The first thing to look at on this target is a tryptophan. It is the most distinctive residue of the binding site: large, aromatic and mostly nonpolar. The target is a RAMA domain-containing protein from Alphaproteobacteria, and the binder is a minibinder of 73 residues.

Target sequence: MLRPGEVLTSVNGKAAKVRADGTLVADGVNGSIHQVGAALEGAPSCNGWTYWCFRRDGRVVPIDVLRQQLRAEMAERPG

Starting binder: SSLEILKKFLKESVKAYKLLRRLRAASGGGASSAALRALAVAELSEEYGPNAEVIVEDAVENSSEIEKIIEEE

Folding the sequences together gives this model.
Amino acid sequence: MLRPGEVLTSVNGKAAKVRADGTLVADGVNGSIHQVGAALEGAPSCNGWTYWCFRRDGRVVPIDVLRQQLRAEMAERPG
Amino acid sequence: SSLEILKKFLKESVKAYKLLRRLRAASGGGASSAALRALAVAELSEEYGPNAEVIVEDAVENSSEIEKIIEEE
């Protein structure tokens, strides 16, 4: 799960830490998931949803998969 | 929480989605999807630079999740 302090990784070995405000921080850069990915790759832009990954059950998967979980959690509001 | 962090990651796409809806309404349905996306990218490029295109495309491709976030607000 995404929590402040969690480290996200890319397939080419880059890493960034999640901040509580929704930014990522890597050595020398901070910003959105797109901004930090672009900066670390030296590219003008980056799709951070597919670039950044986390570990789940021994697998490394893109954070994009968490959007399904977001939909489910919003639908299950205790009431 | 994880949900709050995930929502913060989506903030840019939500903004782009809302902009696309406003532009579609202003065109009266006469502008193509490609034209609306180009207008949204142009407007958002001042704030997001080259990432504006990624953000607008994400908003289009993931509109159902974004609509859920807007409805819960």

That tryptophan is W49 of the target. Around it lie target L2, V18, I63, L66 and L70, all nonpolar. To one side, target R67 and R71 add positive charge, and a loop from P44 to N47 forms another edge. In the starting design, binder L6, F9 and L10, on helix 1, all touched W49. Helix 3 of the binder covered the rest: N51 hydrogen-bonded to the backbone of target C46, while D58 and E65 formed salt bridges with R67 and R71.

Everything that follows, structures and effects on binding alike, was computed by scoring interfaces from a structure prediction model; nothing was measured. Each step changed the best design so far, which I will call the reference.

### Step 1: F9L + E12L + V54A

These mutations fell on helix 1 (F9, E12) and helix 3 (V54) of the binder. The triple variant was a much poorer predicted binder, so the starting design stayed as the reference. F9 had touched seven target residues, including W49, L24 and I33; L9 kept only V18 and I63. E12 lost its hydrogen bond to target S32, with L12 resting on T23 instead, and A54 lost V54's contacts with C46 and N47. The whole pose shifted too. A likely reason is that leucine is smaller than phenylalanine and has no aromatic ring to fill the pocket, though the three changes cannot be separated.

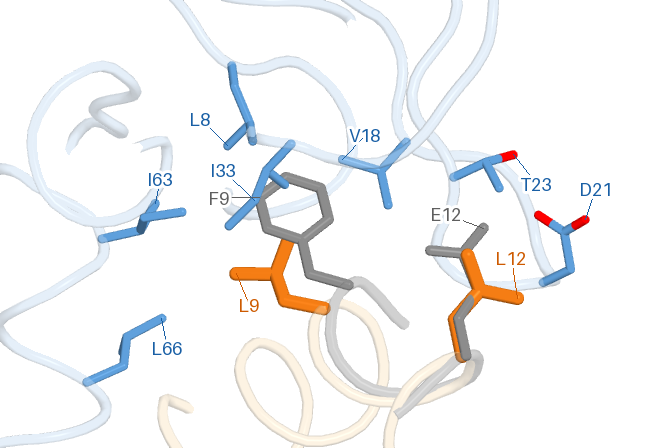
Binder F9L and E12L near target V18, T23, I33 and I63, with the old side chains in gray, the new ones in orange and the target's residues in blue. Throughout, dashed lines are the polar contacts of just the one model drawn; the text follows the consensus of the predictions, so the two can differ.

### Step 2: V54A + E65R

Both positions are on helix 3 of the binder. Predicted binding was far weaker, and the reference did not change. The variant's pose was too uncertain to read new contacts from, but the old ones are clear: V54 touched target C46 and N47, and E65 formed a salt bridge with R71. Arginine at 65 would bring positive charge to a positive residue, which probably hurt.

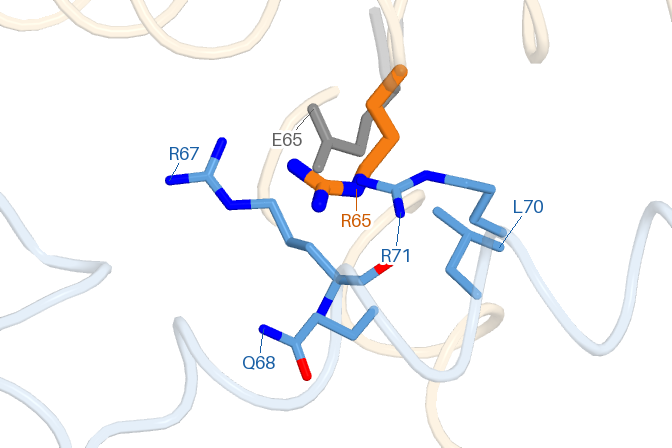
Binder E65R near target R67, L70 and R71, with the variant laid onto the earlier design's pose.

### Step 3: A35E + E65P

A35 is on helix 2 of the binder, and E65 on helix 3 was mutated again. This pair outperformed the reference in silico and became the new one, carrying E35 and P65 forward. Position 35 had no steady target contact before or after. P65 gave up the salt bridge with R71 but now packed against target L70, R71 and M74. Nearby, E61 gained a salt bridge with R67, and K68 a hydrogen bond to the backbone of M74. Proline's nonpolar surface plausibly suits L70 and M74.

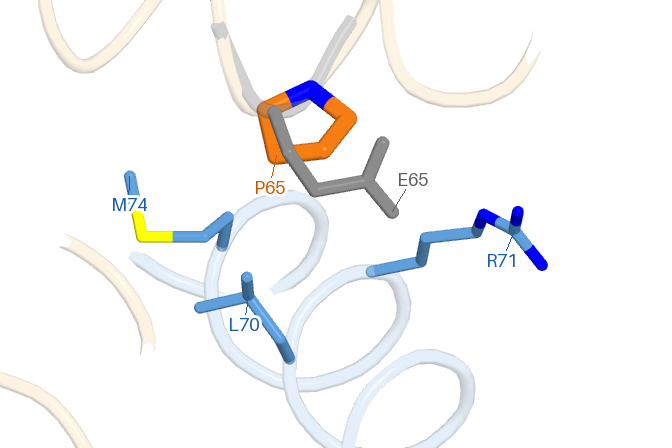
Binder E65P near target L70, R71 and M74.

### Step 4: L10I + N51R + I69V

One mutation was on helix 1 of the binder and two were on helix 3. Together they were expected to hurt binding badly, and the reference stood. L10 had rested on target W49, N51 had touched H34 and S45 and hydrogen-bonded to the backbone of C46, and I69 had only grazed M74. No reliable new contacts could be assigned. Arginine is much larger than asparagine and charged, so it may fit poorly at 51, but the blame could be shared.

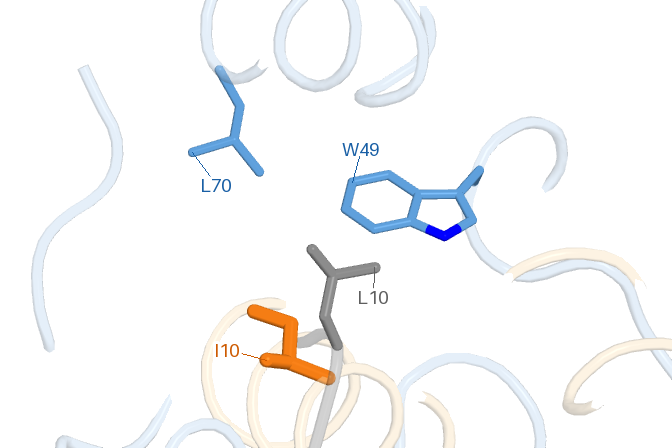
Binder L10I near target W49 and L70, with the variant laid onto the earlier design's pose.

### Step 5: V54T + E61N

Both residues are on helix 3 of the binder. The double variant strongly underperformed in silico, leaving the reference in place. T54 kept V54's contacts with target H34 and N47 but lost C46. N61 kept the hydrogen bond from its backbone to R71, yet the salt bridge from E61 to R67 disappeared. Asparagine carries no charge, so it cannot replace that salt bridge; this may explain part of the large drop.

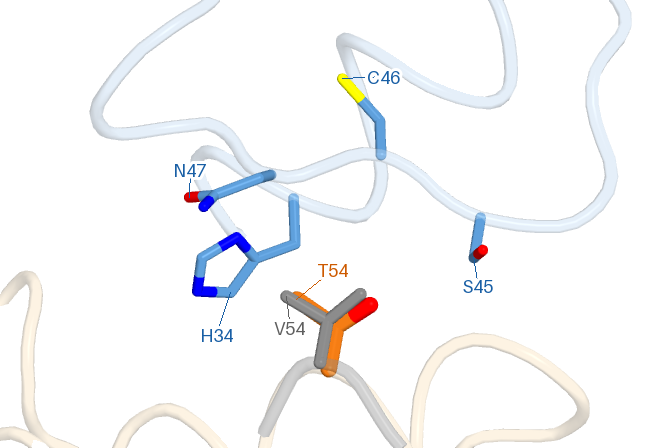
Binder V54T near target H34, S45, C46 and N47.

### Step 6: S2N + L3F + N62D

Two mutations were in the binder's N-terminal loop and one was on helix 3. The trio was predicted to boost binding, and all three mutations entered the reference. N2 kept target M1 but dropped L2. F3 reached M1, Q69, L70 and E73, where L3 had touched only L70. D62 replaced a hydrogen bond to R71 with salt bridges to both R67 and R71. A larger aromatic side chain and a new negative charge beside two arginines both make chemical sense here, but the step does not say which mattered more.

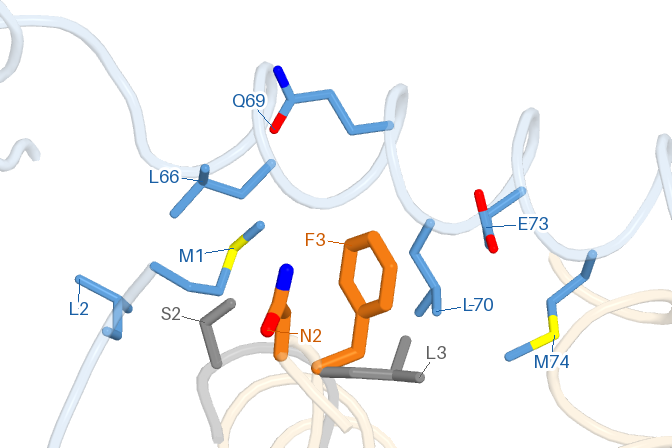
Binder L3F and S2N near target M1, Q69, L70 and E73.

### Step 7: K7V + E12L

Both positions are on helix 1 of the binder. The result was a far poorer predicted binder, and the reference was kept. K7 had made only marginal contact with target M74, whereas E12 had hydrogen-bonded to S32. The variant was not placed with confidence. Leucine cannot make a side-chain hydrogen bond, so losing the one to S32 is a reasonable suspect.

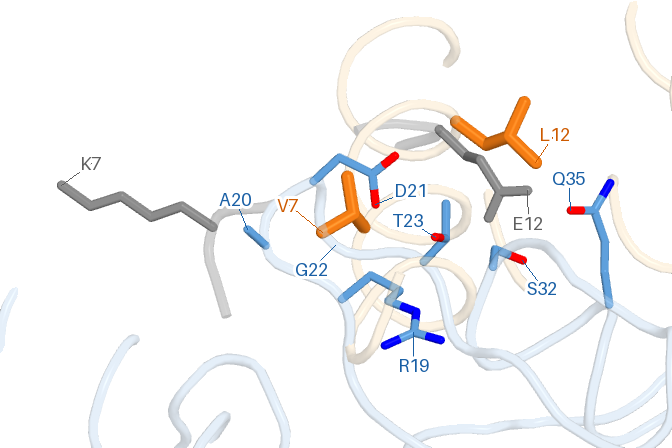
Binder E12L and K7V near target D21, T23 and S32, with the variant laid onto the earlier design's pose.

### Step 8: I5K + F9A + D58K

Two mutations were on helix 1 of the binder and one was on helix 3. Predicted binding was much weaker, so nothing was carried forward. I5 had packed against target L2, R3, P4, V18 and A20, and F9 had filled the pocket around W49. D58 had formed a salt bridge with R67 and hydrogen bonds to H34 and W49. The new pose was unclear. The changes put a charge in a largely nonpolar patch, removed an aromatic ring and set lysine near an arginine; any of these could hurt.

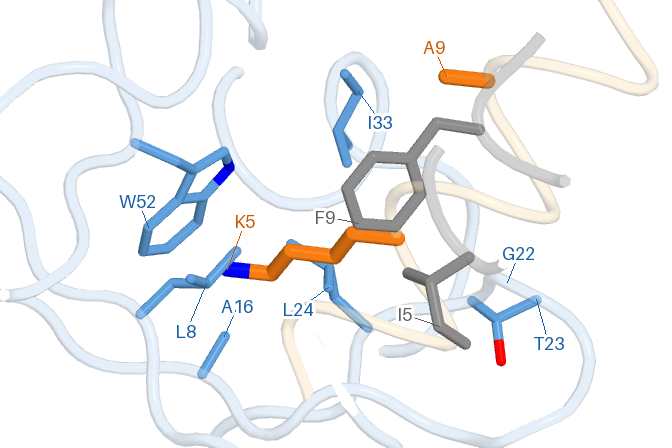
Binder F9A and I5K near target G22, L24 and I33, with the variant laid onto the earlier design's pose.

### Step 9: P50E + D58S

Both residues are on helix 3 of the binder. This pair was a better predicted binder than the reference and replaced it, with E50 and S58 carried forward. E50 touched target P44, just as P50 had. S58 kept a hydrogen bond to R67 but lost the salt bridge, along with the hydrogen bonds to H34 and W49. On paper that is a loss, and the contacts do not explain the gain.

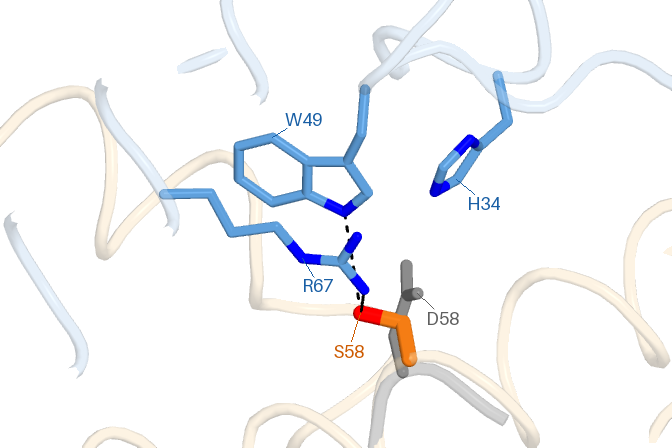
Binder D58S near target H34, W49 and R67.

### Step 10: E50V + S58G

The same two helix 3 positions of the binder were mutated again. The variant was predicted to diminish binding sharply, and the reference remained. E50 had rested on target P44 and S58 had hydrogen-bonded to R67; the variant's own contacts could not be trusted. Glycine has no side chain to replace serine's hydrogen bond, which may have contributed.

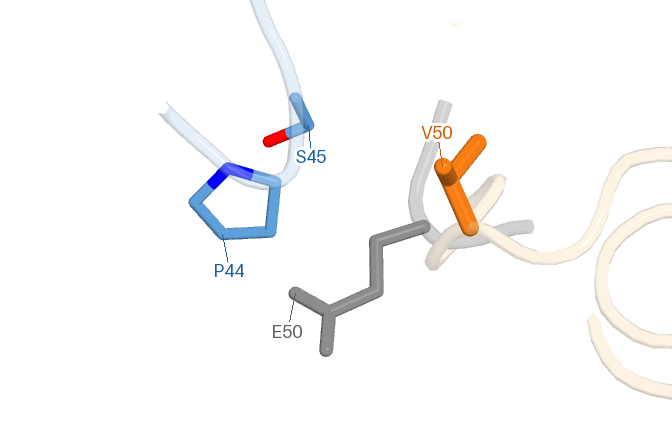
Binder E50V near target P44 and S45, with the variant laid onto the earlier design's pose.

### Step 11: F3Y + I5M + L10R

The first mutation was in the N-terminal loop of the binder, the others on helix 1. In silico the trio fell far short of the reference, which was retained. Y3 kept target L70 but lost M1, Q69 and E73. M5 lost R3 and A20, while R10 still lay against W49. Nearby, F9 let go of L24. Tyrosine is more polar than phenylalanine, which may suit this spot less, but the three effects are tangled.

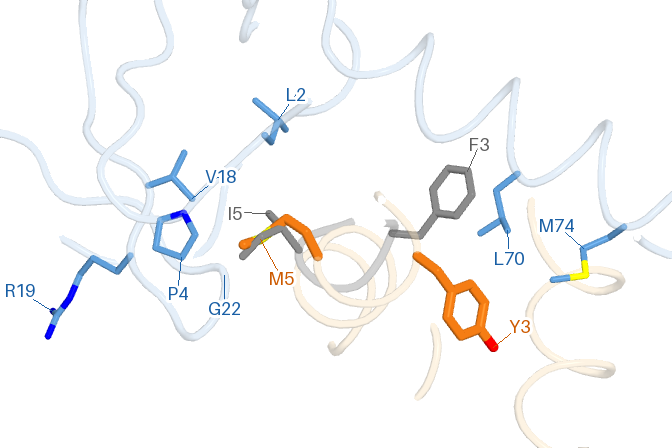
Binder I5M and F3Y near target L2, P4, V18 and L70.

### Step 12: Y48Q + K68H

Y48 is on helix 2 of the binder and K68 on helix 3. Together the mutations were expected to hurt binding a great deal, and the reference held. Y48 had only brushed target Q35, and K68 had packed against M74. With no dependable pose for the variant, these modest contacts do not account for so large a drop.

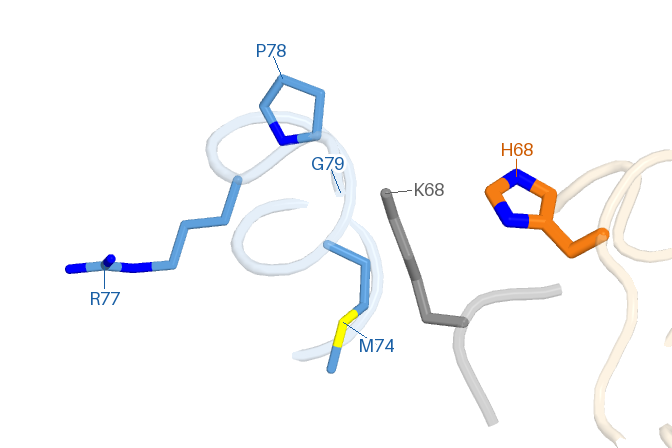
Binder K68H near target M74, R77, P78 and G79, with the variant laid onto the earlier design's pose.

### Step 13: L10G + E50M

The mutations were on helix 1 and helix 3 of the binder. The pair was a much poorer predicted binder, and the reference was unchanged. M50 still touched target P44, but G10 made only faint contact with W49. F3 also lost M1 and Q69, although I5 gained W49 and L66. Glycine has no side chain to cover the tryptophan, which is the likeliest reason the contacts offer.

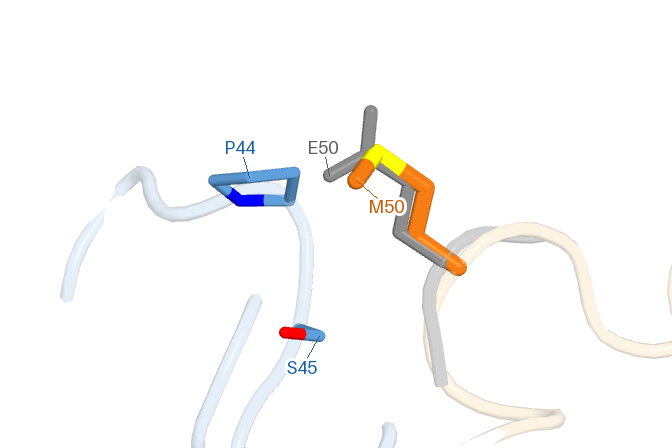
Binder E50M near target P44 and S45.

### Step 14: N2E + F3L + S64G

Two mutations were in the N-terminal loop of the binder and one was on helix 3. Predicted binding came out far weaker, so N2, F3 and S64 stayed. E2 touched target M1 and L2, one residue more than N2. L3 kept only L70 of F3's four partners, and S64's slight contact with M74 vanished. Leucine's smaller size probably explains the lost reach at position 3.

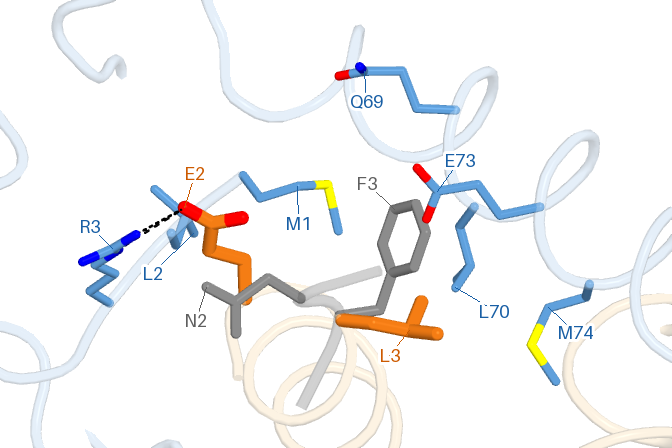
Binder F3L and N2E near target M1, Q69, L70 and E73.

### Step 15: F3Y + F9Y + D62N

The positions are in the N-terminal loop, on helix 1 and on helix 3 of the binder. The variant greatly underperformed in silico and was dropped. F3 and F9 had both packed widely, F9 against target W49, L24 and I33 among others, and D62 had formed salt bridges with R67 and R71. The new pose was not settled. Asparagine cannot supply the lost charge, and tyrosine brings a polar hydroxyl to a mainly nonpolar pocket; either may have cost binding.

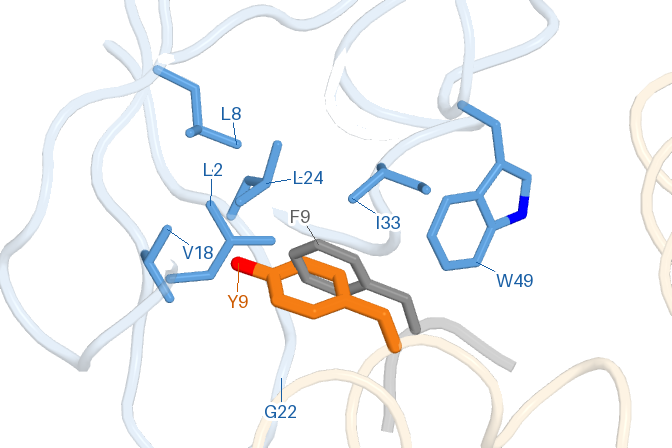
Binder F9Y near target L2, V18, L24, I33 and W49.

### Step 16: E12Y + D62K

E12 is on helix 1 of the binder and D62 on helix 3. This pair was predicted to diminish binding severely, and the reference stayed put. E12 had hydrogen-bonded to target S32, and D62 had paired with R67 and R71. The model gave no firm placement for the variant. Lysine would set a positive charge near two arginines, a probable source of repulsion.

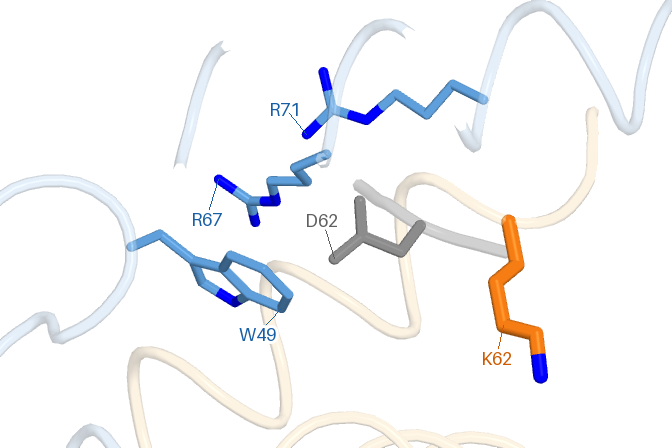
Binder D62K near target W49, R67 and R71, with the variant laid onto the earlier design's pose.

### Step 17: L6K + E50D

L6 is on helix 1 of the binder and E50 on helix 3. The result was a far poorer predicted binder, and neither mutation was kept. L6 had sat against target W49, L66 and L70, and E50 had touched P44. The variant's contacts were uncertain. A charged lysine among those nonpolar side chains is the more obvious problem, though E50D cannot be cleared.

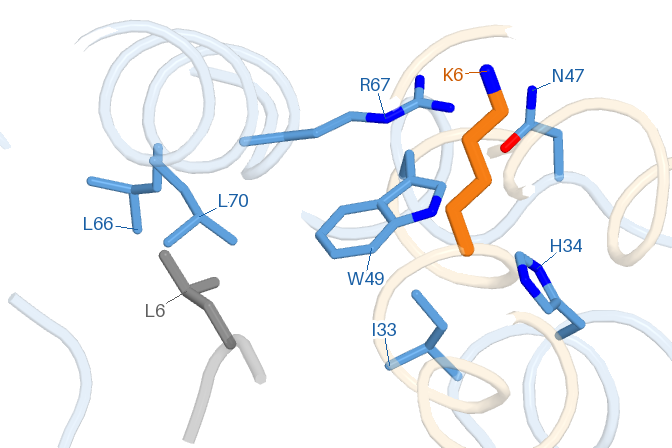
Binder L6K near target W49, L66 and L70, with the variant laid onto the earlier design's pose.

### Step 18: L10Q + D62L

The mutations were on helix 1 and helix 3 of the binder. Binding was again predicted to be much weaker, and the reference survived. Q10 still touched target W49, and L62 still packed against R67, but both of D62's salt bridges were gone. So was the one between E61 and R71, and K11 lost its hydrogen bond to the backbone of D21. Leucine has no charge to offer the arginines, which fits the loss.

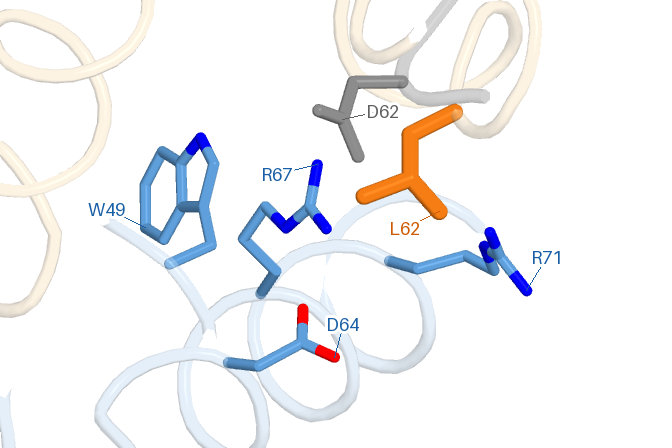
Binder D62L near target W49, R67 and R71.

### Step 19: I5L + K7M + F9L

All three residues are on helix 1 of the binder. Together the mutations were expected to hurt binding strongly, and none was carried forward. I5 had covered target L2, R3, P4, V18 and A20, F9 had filled the pocket by W49, and K7 had barely met M74. No trustworthy pose emerged. Leucine's smaller size and missing ring at position 9 are a plausible cause.

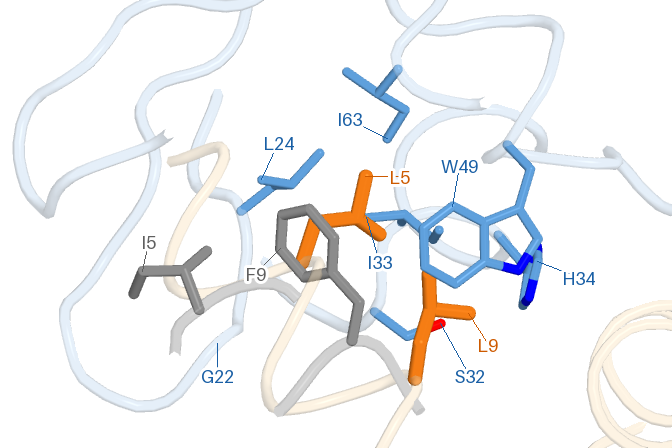
Binder F9L and I5L near target L24, I33, W49 and I63, with the variant laid onto the earlier design's pose.

### The best design

The overall best was therefore the design from step 9. It carries S2N, L3F, A35E, P50E, D58S, N62D and E65P, and is a far better predicted binder than the starting design.

Final binder: SNFEILKKFLKESVKAYKLLRRLRAASGGGASSAELRALAVAELSEEYGENAEVIVESAVEDSSPIEKIIEEE

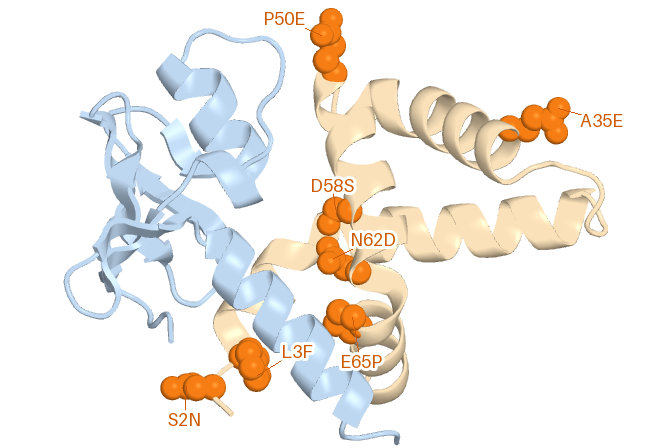
The whole final complex, with the target in pale blue, the binder in pale orange and the side chains that differ from the start as orange spheres.

### What this target wants from a binder

The predictions favor a nonpolar helix 1 against the target's tryptophan. At binder position 9, phenylalanine fills the pocket of L2, V18, L24, I33, W49 and I63; leucine, alanine and tyrosine all appeared in much weaker variants. Isoleucine at 5 and leucine at 6 and 10 complete that face. Lysine at 5 or 6 is best avoided, and none of the replacements at 10 (isoleucine, arginine, glycine, glutamine) came through. At position 3, phenylalanine is favored over leucine and tyrosine, for its wider contact with M1, Q69, L70 and E73.

Beside target R67 and R71, the predictions favor negative charge at binder positions 61 and 62. Asparagine, lysine and leucine at 62 all came in losing combinations. More charge is not always better, though: serine at 58 and proline at 65 both arrived in improved designs while giving up salt bridges.

At the edges, the predictions favor keeping glutamate at 12 for target S32, asparagine at 51 for the backbone of C46, and valine at 54 for H34 and N47. Glutamate at 50 is favored too, but its contact with P44 does not show why, since methionine made the same one and fared badly in company.

Every step changed at least two residues, so these lessons describe side chains in combination. Single mutations at 9, 10, 50 and 62 would be the clearest way to separate them.